# Fitting a nanobody to a charged helix on an XRE family regulator

This site on an XRE family transcriptional regulator posed a mixed chemical problem. Along a helix and its flanking loops, leucines sat among glutamates, arginines and a lysine, so a binder had to cover greasy surface while accommodating charges of both signs.

Target sequence: MTNIKDNDITPGTGNVFEDLGFQDAAGRQTKTRLALAVNELLKARKLKQREIAELLGIPQPKVSALKNYRLDQFSVERLMEFLTSLNHDVEIMIRPRHTAGVGYIAVLAVQ

Starting nanobody: EVQLVESGGGLVQPGGSLTLSCAASGFAVSESAMAWYRQAPGKKRELVAGVFRDGGALYMDSVKGRFTISRDNAKNSVYLQMNSLRAEDTAVYYCAARIKTSDGEYIMYWGQGTLVTVSS

Predicted complex (target, then binder):
Amino acid sequence: MTNIKDNDITPGTGNVFEDLGFQDAAGRQTKTRLALAVNELLKARKLKQREIAELLGIPQPKVSALKNYRLDQFSVERLMEFLTSLNHDVEIMIRPRHTAGVGYIAVLAVQ
Amino acid sequence: EVQLVESGGGLVQPGGSLTLSCAASGFAVSESAMAWYRQAPGKKRELVAGVFRDGGALYMDSVKGRFTISRDNAKNSVYLQMNSLRAEDTAVYYCAARIKTSDGEYIMYWGQGTLVTVSS
């Protein structure tokens, strides 16, 4: 009935699971790094939560989610828009990969 | 209909002062966050100063201590007092309002702008 492919759920055989977890973790890391940049800029301004809502144009519950890194309801694009609202530019640099393997996505905050 | 009309721009010498005015209609300035943005030639539009519904103010670092935003609810207007003006303050200045919709979201409205030129 099943070959080794159909029953590949034993410990240490989660290649598909690891790949999905890898990409999911990388996507969450990207959102977290963007949200960190936003939250640091907001912290520096010492704003009340309702003032942050007005500044970013989002309801207060979303401000609380942003502050607590509950980022499921925020897209990468939306987080980048928050940075531009805070007088910051977001530049995306795409470079060829010169080594074997899958490329990576990184976020680097420049002060 | 929401409208924002800026006035008070003009030519001023370095070190001089100027007061910009923004007359709002179609909404109450007391119920919105109001802001001034500016755009210098060849540059991106940037936030200069804002006043929140609760009266708190926010300034970009380069204008702190020189500019003061204020709101007059009776006249439904917002002002930007600009002192100690520098050549780098030359820009078109825009009044903006962030108005909350019934959904809890916000819409940004813009005026047409008023030109400030700081030149000897």
């Amino acid at each position: 009935m099943t070959n080794i492919k159909d029953n590949d759920i034993t410990p240490g055989t989660g290649n598909v699971f690891e790949d999905l977890g890898f990409q999911d973790a990388a996507g969450r890391q990207t959102k977290t790094r963007l949200a960190l940049a936003v939250n640091e800029l907001l912290k520096a301004r010492k704003l009340k939560q309702r003032e942050i809502a007005e500044l970013l144009g989002i309801p207060q519950p979303k401000v609380s989610a942003l502050k607590n890194y509950r980022l499921d309801q925020f897209s990468v694009e939306r987080l980048m828009e928050f940075l531009t609202s805070l007088n910051h530019d977001v530049e995306i640099m795409i470079r060829p990969r010169h080594t074997a393997g899958v490329g990576y996505i990184a976020v680097l905050a420049v002060q | 209909e929401v409208q924002l009309v800026e006035s008070g721009g003009g030519l001023v010498q370095p070190g001089g002062s100027l007061t910009l005015s923004c007359a709002a209609s179609g909404f109450a300035v007391s119920e919105s966050a109001m802001a001034w943005y500016r755009q210098a030639p060849g540059k991106k539009r940037e936030l200069v100063a804002g006043v929140f519904r609760d009266g708190g103010a926010l300034y970009m670092d380069s204008v702190k201590g020189r500019f003061t935003i204020s709101r007059d609810n009776a006249k439904n207007s917002v002002y930007l007092q600009m002192n100690s003006l520098r050549a780098e303050d030359t820009a078109v200045y825009y009044c903006a309002a962030r108005i909350k919709t019934s959904d809890g979201e916000y819409i940004m409205y813009w005026g047409q702008g008023t030109l400030v030129t700081v030149s000897s």

All structures and binding changes here were computed from predicted interfaces, not measured. Numbering is sequential along each chain, without an antibody scheme. Every mutation was in the nanobody, and each variant was built on and compared with the working design, the best up to that point.

## CDR2 and CDR3 against the helix

The first variant put arginine in place of Phe52 and histidine in place of Arg98. Phe52, in CDR2, had rested against target Leu47, Glu51, Glu54 and Leu55. Arg98, in CDR3, had touched target Glu54 and Gly57 and hydrogen-bonded to the Glu54 backbone. What the pair did to predicted binding was weaken it greatly. No reliable pose emerged, perhaps because a charge suited the leucines poorly and histidine lacked arginine's reach.

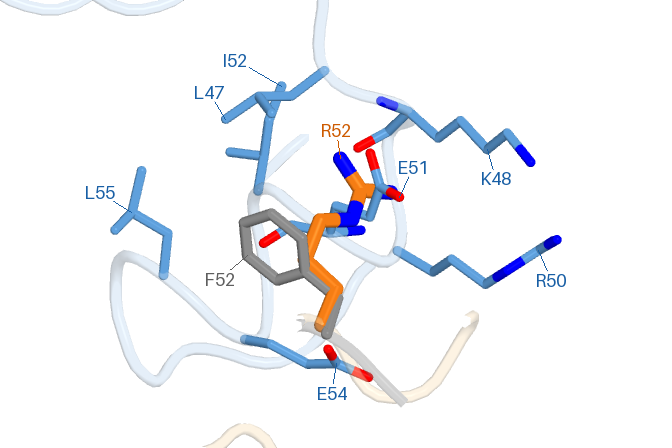
Arginine (orange) in place of Phe52 (gray), overlaid on the earlier pose, with target residues in blue, including Leu47, Glu51, Glu54 and Leu55. The close-ups each come from a single predicted structure, whose polar contacts are dashed; some don't hold up in repeat predictions, and the text doesn't count them.

Next came glycine in place of Phe52 and threonine in place of Tyr106, a CDR3 residue that had covered target Ala53, Glu54, Gly57 and Ile58. Predicted affinity for the target worsened sharply. The nanobody could not be placed with confidence, and removing both aromatic rings probably cost too much packing surface.

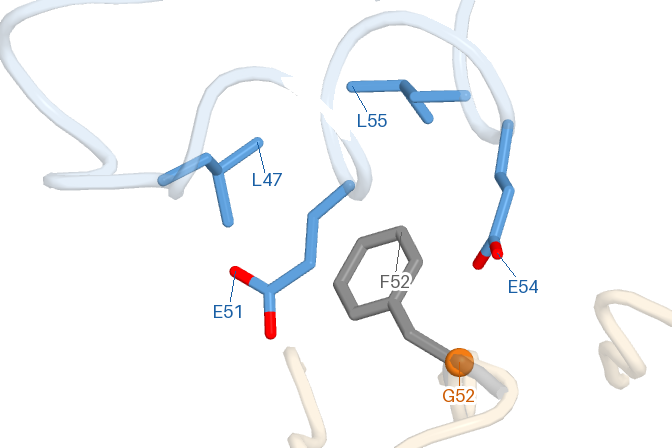
Glycine in place of Phe52, overlaid on the earlier pose beside target Leu47, Glu51, Glu54 and Leu55.

Valine in place of Phe52 was paired with glutamine in place of Asp54. That CDR2 aspartate had formed salt bridges with target Lys48 and Arg50 while lying against the like-charged Glu51. What this produced was much weaker modelled binding. With no dependable pose, the explanation remained a guess: valine was too short, neutral glutamine gave up the ion pairs, or both.

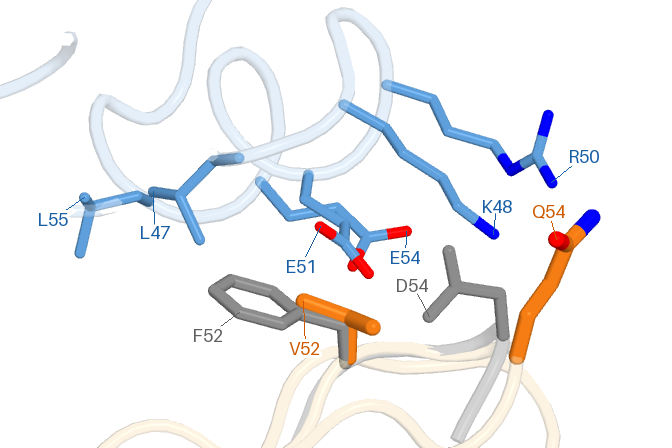
Valine in place of Phe52 and glutamine in place of Asp54, overlaid on the earlier pose near target Lys48, Arg50 and Leu55.

Another variant combined methionine in place of Phe52, serine in place of Asp54 and alanine in place of Arg98, all positions that had touched the helix. Following these mutations, the target was expected to be bound far worse than by the working design. The new contacts were uncertain, though alanine's side chain could not have supplied arginine's hydrogen bond.

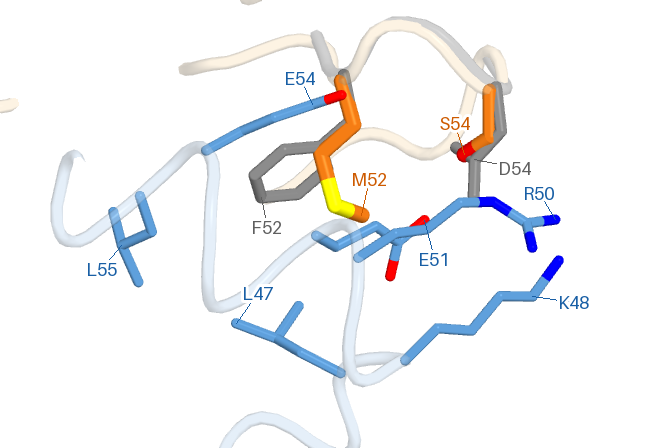
Methionine in place of Phe52 and serine in place of Asp54, overlaid on the earlier pose near target Leu47, Arg50 and Glu51.

Lysine in place of Asp54 and isoleucine in place of Arg98 changed the partners of the target's basic pair and its Glu54 backbone, respectively. Had they been adopted, the predicted hold on the target would have been much weaker. No convincing complex resulted. Lysine may have been repelled by target Lys48 and Arg50, and isoleucine offered no side-chain donor.

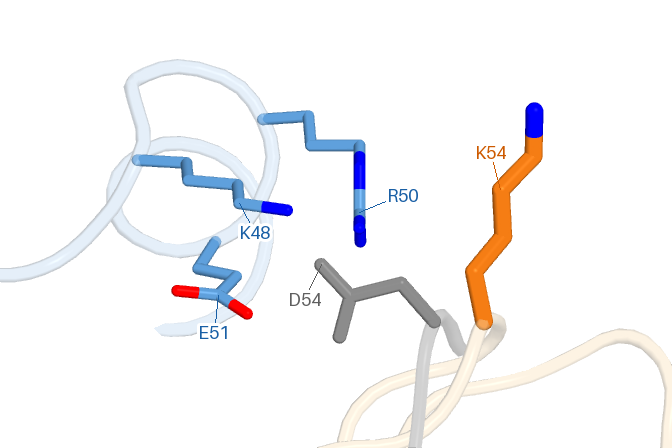
Lysine in place of Asp54, with target Lys48, Arg50 and Glu51.

## The charged patch and the loop edges

Alanine in place of Ser32, in CDR1, came with serine in place of both Asp54 and CDR3's Asp103. Only Asp54 had made steady contact, with target Lys48, Arg50 and Glu51. This variant's computed binding was stronger than the working design's, and all three mutations were carried forward. Ser54 merely grazed target Glu51, the salt bridges at that position disappeared, and Phe52 lost contact with target Leu55. The contacts did not explain the gain.

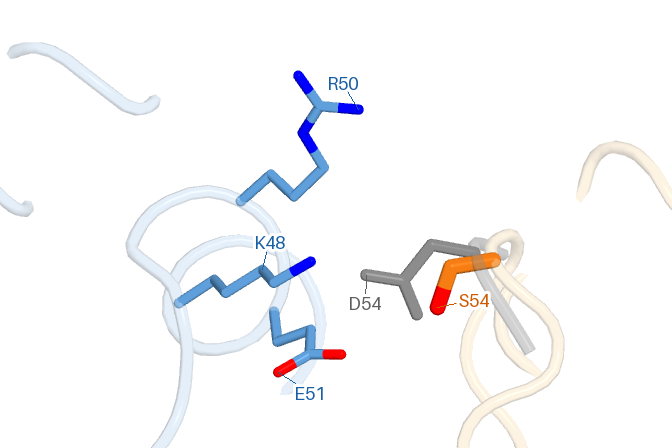
Serine in place of Asp54, with target Lys48, Arg50 and Glu51.

Aspartate in place of Ser54 was then combined with tyrosine in place of Gly104, in CDR3. The old residues had only brushed target Glu51 and Pro59, respectively. What these did to predicted binding was strengthen it, and both were kept. Asp54 paired with target Lys48 and lay against Glu51, while Tyr104 still only skimmed target Pro59. Phe52 regained target Leu55, and Tyr106 lost target Ala53. The salt bridge plausibly helped, although neither mutation was tested alone.

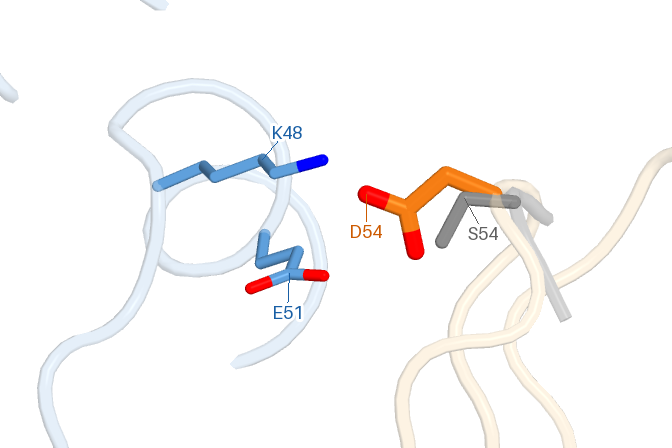
Aspartate in place of Ser54, with target Lys48 and Glu51.

## Around target Glu54

The next variant carried glutamate in place of Arg53, arginine in place of Gly56 and tryptophan in place of Tyr106. In CDR2, Arg53 had met target Glu54 through packing and a backbone hydrogen bond, and Gly56 had grazed target Glu51. Tyr106 had covered target Glu54, Gly57 and Ile58. Modelled affinity fell steeply. The pose was unresolved, with repulsion from target Glu54 and crowding by the larger side chains both possible causes.

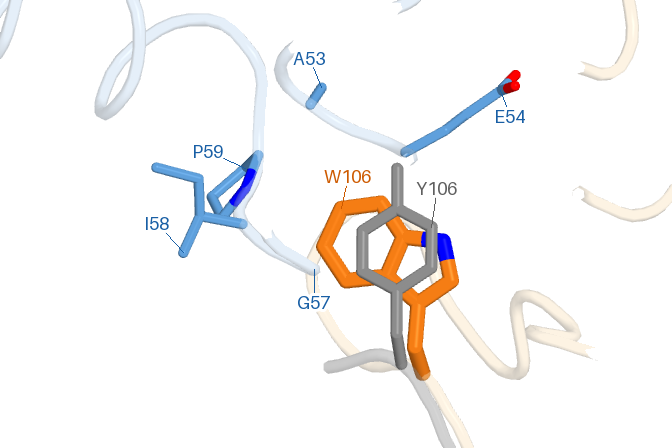
Tryptophan in place of Tyr106, overlaid on the earlier pose near target Glu54, Gly57 and Ile58.

Tyrosine in place of Arg53 and proline in place of Tyr104 altered a firm contact with target Glu54 and a faint one with target Pro59. What they produced was far weaker predicted binding, without a trustworthy pose. Losing a positive charge near the glutamate may have hurt, and proline may have distorted CDR3.

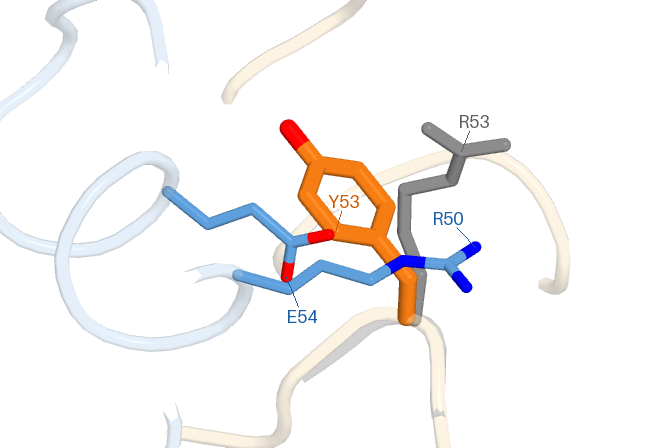
Tyrosine in place of Arg53, overlaid on the earlier pose beside target Arg50 and Glu54.

Arginine in place of Phe52 appeared again, now with histidine in place of Asp54 and phenylalanine in place of Tyr106. Both old rings had touched target Glu54, and the aspartate had paired with target Lys48. Following these mutations, the target was predicted to be bound much worse. No contacts could be assigned, but putting charge beside the target's leucines again seemed a likely contributor.

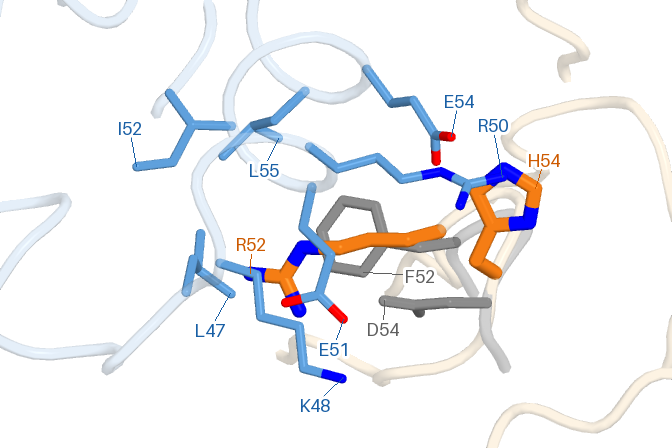
Arginine in place of Phe52 and histidine in place of Asp54, overlaid on the earlier pose near target Leu47, Lys48 and Leu55.

## The CDR2 strand and target Arg45

Further along CDR2, threonine went in place of both Ala57 and Tyr59. Ala57 had made no steady contact, and Tyr59 had scarcely reached target Arg45. With this pair adopted, the target was expected to be held more tightly, and the variant became the working design. Thr59 made a backbone hydrogen bond to target Arg45, while Thr57 found no lasting partner. Threonine favors extended strands, so either mutation might have settled the backbone into position.

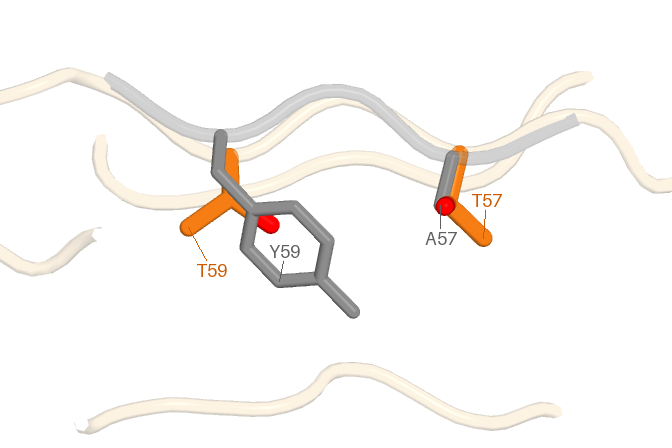
Threonine in place of both Tyr59 and Ala57, with no target residue close enough to be drawn.

Isoleucine in place of Phe52 was accompanied by threonine in place of Leu58, which had leaned on target Arg45 and shared target Leu55 with the phenylalanine. This variant's modelled binding was far weaker than the working design's. Its placement was uncertain, but the smaller, branched side chains probably covered target Leu55 poorly.

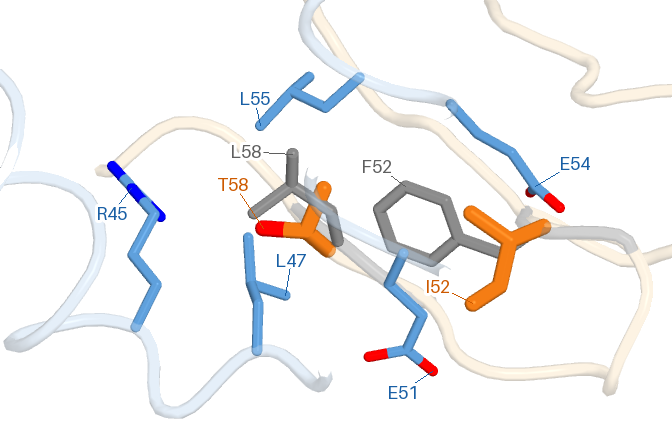
Isoleucine in place of Phe52 and threonine in place of Leu58, overlaid on the earlier pose near target Arg45, Leu47 and Leu55.

## Across the helix face

Tyrosine in place of Phe52, lysine in place of Arg53 and leucine in place of Tyr106 all changed residues touching target Glu54. What these fairly conservative swaps did to computed binding was weaken it severely. No clear pose was found. Shape may have mattered beyond charge or hydrophobicity, though the blame could not be divided.

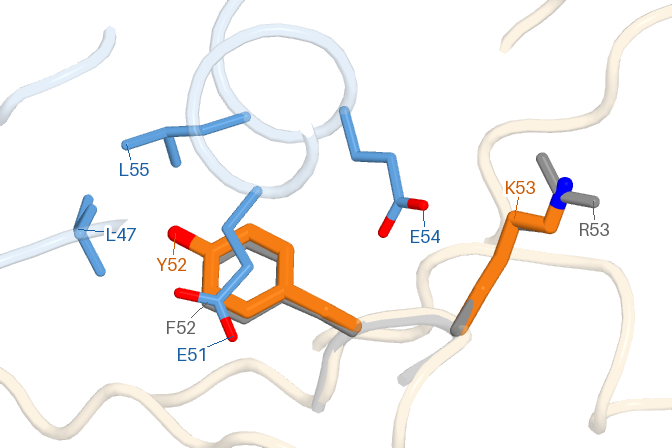
Tyrosine in place of Phe52 and lysine in place of Arg53, overlaid on the earlier pose near target Glu51, Glu54 and Leu55.

Then came arginine in place of Asp54, aspartate in place of Leu58 and isoleucine in place of Arg98. Asp54 by now paired with target Arg50, Leu58 touched target Arg45 and Leu55, and Arg98 bonded to the target's Glu54 backbone. Predicted affinity worsened greatly, and no credible pose remained. Charge reversal, an acid beside a leucine and a missing donor could each have contributed.

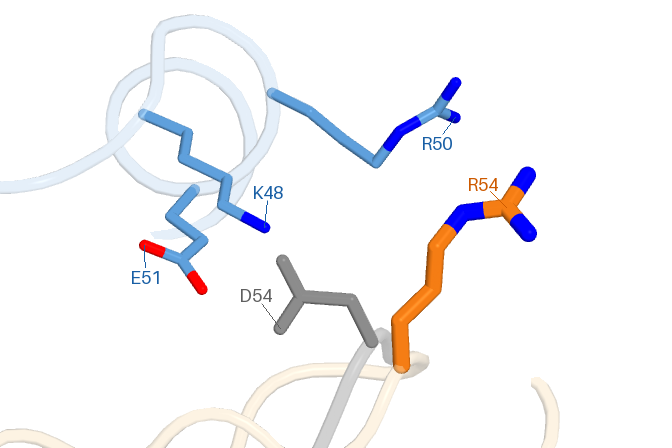
Arginine in place of Asp54, with target Lys48, Arg50 and Glu51.

Asparagine in place of Phe52 and lysine in place of Arg98 revisited the contacts with the target's leucines and Glu54 backbone. What they produced was much weaker computed binding. The geometry was unresolved, but small, polar asparagine was presumably a poor substitute for the ring, and lysine kept the charge without arginine's hydrogen-bonding shape.

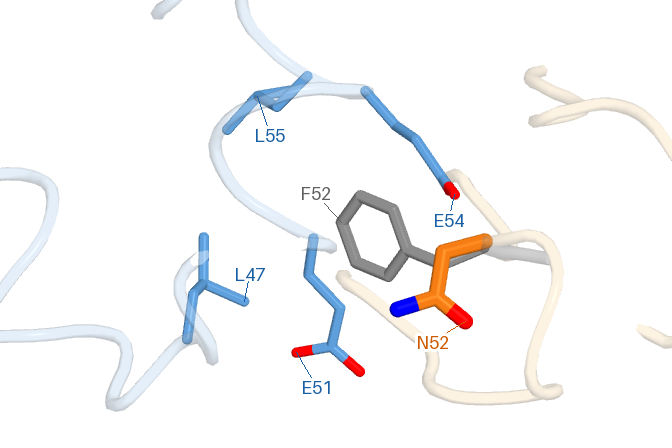
Asparagine in place of Phe52, overlaid on the earlier pose beside target Leu47, Glu51, Glu54 and Leu55.

Methionine in place of Phe52, on the helix face, was joined by tyrosine in place of Thr59 and glycine in place of Tyr104. Thr59 had bonded to target Arg45, and Tyr104 had brushed target Pro59. Following these mutations, the target was expected to be bound far worse. No reliable contacts emerged. The restored residues had both been compatible with a pose in the starting design, which cast some suspicion on methionine.

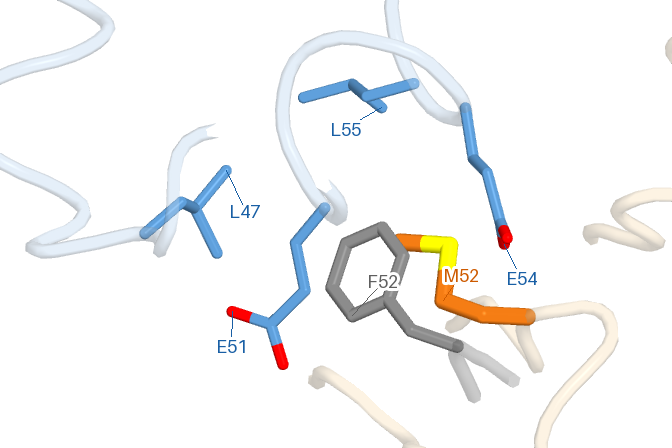
Methionine in place of Phe52, with target Leu47, Glu51, Glu54 and Leu55.

Histidine in place of Arg53 and tyrosine in place of Thr59 changed residues with backbone hydrogen bonds to target Glu54 and Arg45, respectively. Had they been adopted, the modelled hold would have been much looser. The complex could not be confidently modelled. Backbone bonds need no particular side chain, so altered packing or loop shape was a plausible cause.

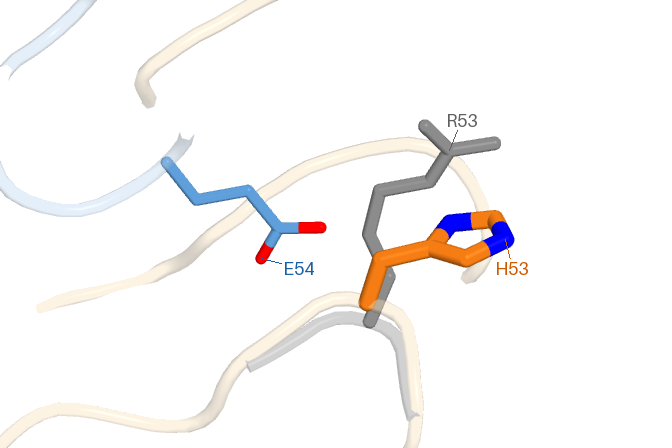
Histidine in place of Arg53, with target Glu54.

Methionine in place of Phe52 and serine in place of Asp54 were also tried as a pair. The ring had covered target Leu47, Glu51, Glu54 and Leu55, and the aspartate had met target Arg50 and Glu51. This variant's predicted binding was far weaker than the working design's. Met52 kept the ring's contacts except target Leu47. Ser54 hydrogen-bonded to target Glu51 but lost the salt bridge to Arg50, and binder Ala33 no longer touched target Glu54. Because Ser54 had appeared in an improved variant, methionine seemed the likelier problem, although the surrounding sequence differed.

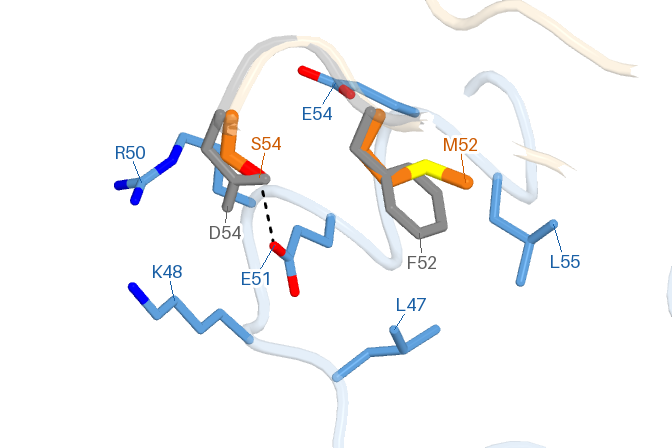
Methionine in place of Phe52 and serine in place of Asp54, with target residues including Leu47, Arg50 and Glu51.

## The whole interface

The best design overall was the variant that introduced the two threonines: EVQLVESGGGLVQPGGSLTLSCAASGFAVSEAAMAWYRQAPGKKRELVAGVFRDGGTLTMDSVKGRFTISRDNAKNSVYLQMNSLRAEDTAVYYCAARIKTSSYEYIMYWGQGTLVTVSS

It carried alanine in place of Ser32, threonine in place of Ala57 and Tyr59, serine in place of Asp103 and tyrosine in place of Gly104. Its predicted binding was far better than the start's, with a moderately confident interface. In the framework, Met60 now lay against target Arg45 and Asn87, and Asp61 formed a salt bridge with target Arg45. Binder Leu47 kept its backbone hydrogen bond to target Asn87, while the starting salt bridge between binder Lys44 and target Asp89 was no longer seen.

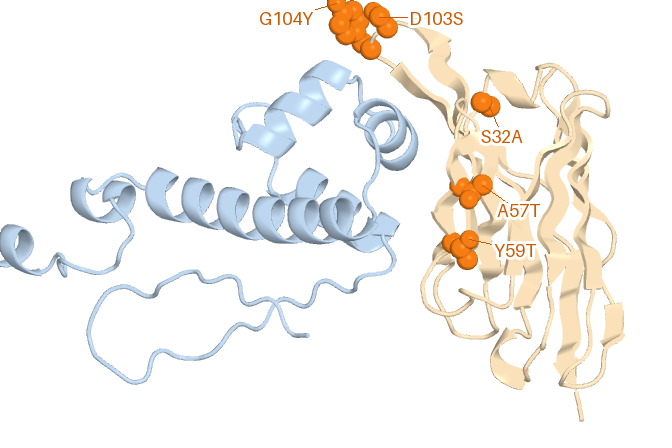
The final complex, with the target pale blue, the binder pale orange and side chains that differ from the start as orange spheres.

The predictions favored a binder with phenylalanine at 52 and leucine at 58 over the target's leucine patch, and with Arg53, Arg98 and Tyr106 gathered around target Glu54. Aspartate at 54 suited the target's basic pair, although serine was tolerated in one setting. Threonines at 57 and 59 were favored together, alongside closer engagement of target Arg45.

The combinations to avoid were those that replaced the binder's Phe52, Arg53, Leu58, Arg98 or Tyr106, even conservatively, or put a positive charge at its position 54. Those mutations always came with others, so the predictions supported keeping this set of side chains more firmly than they established the need for any one of them.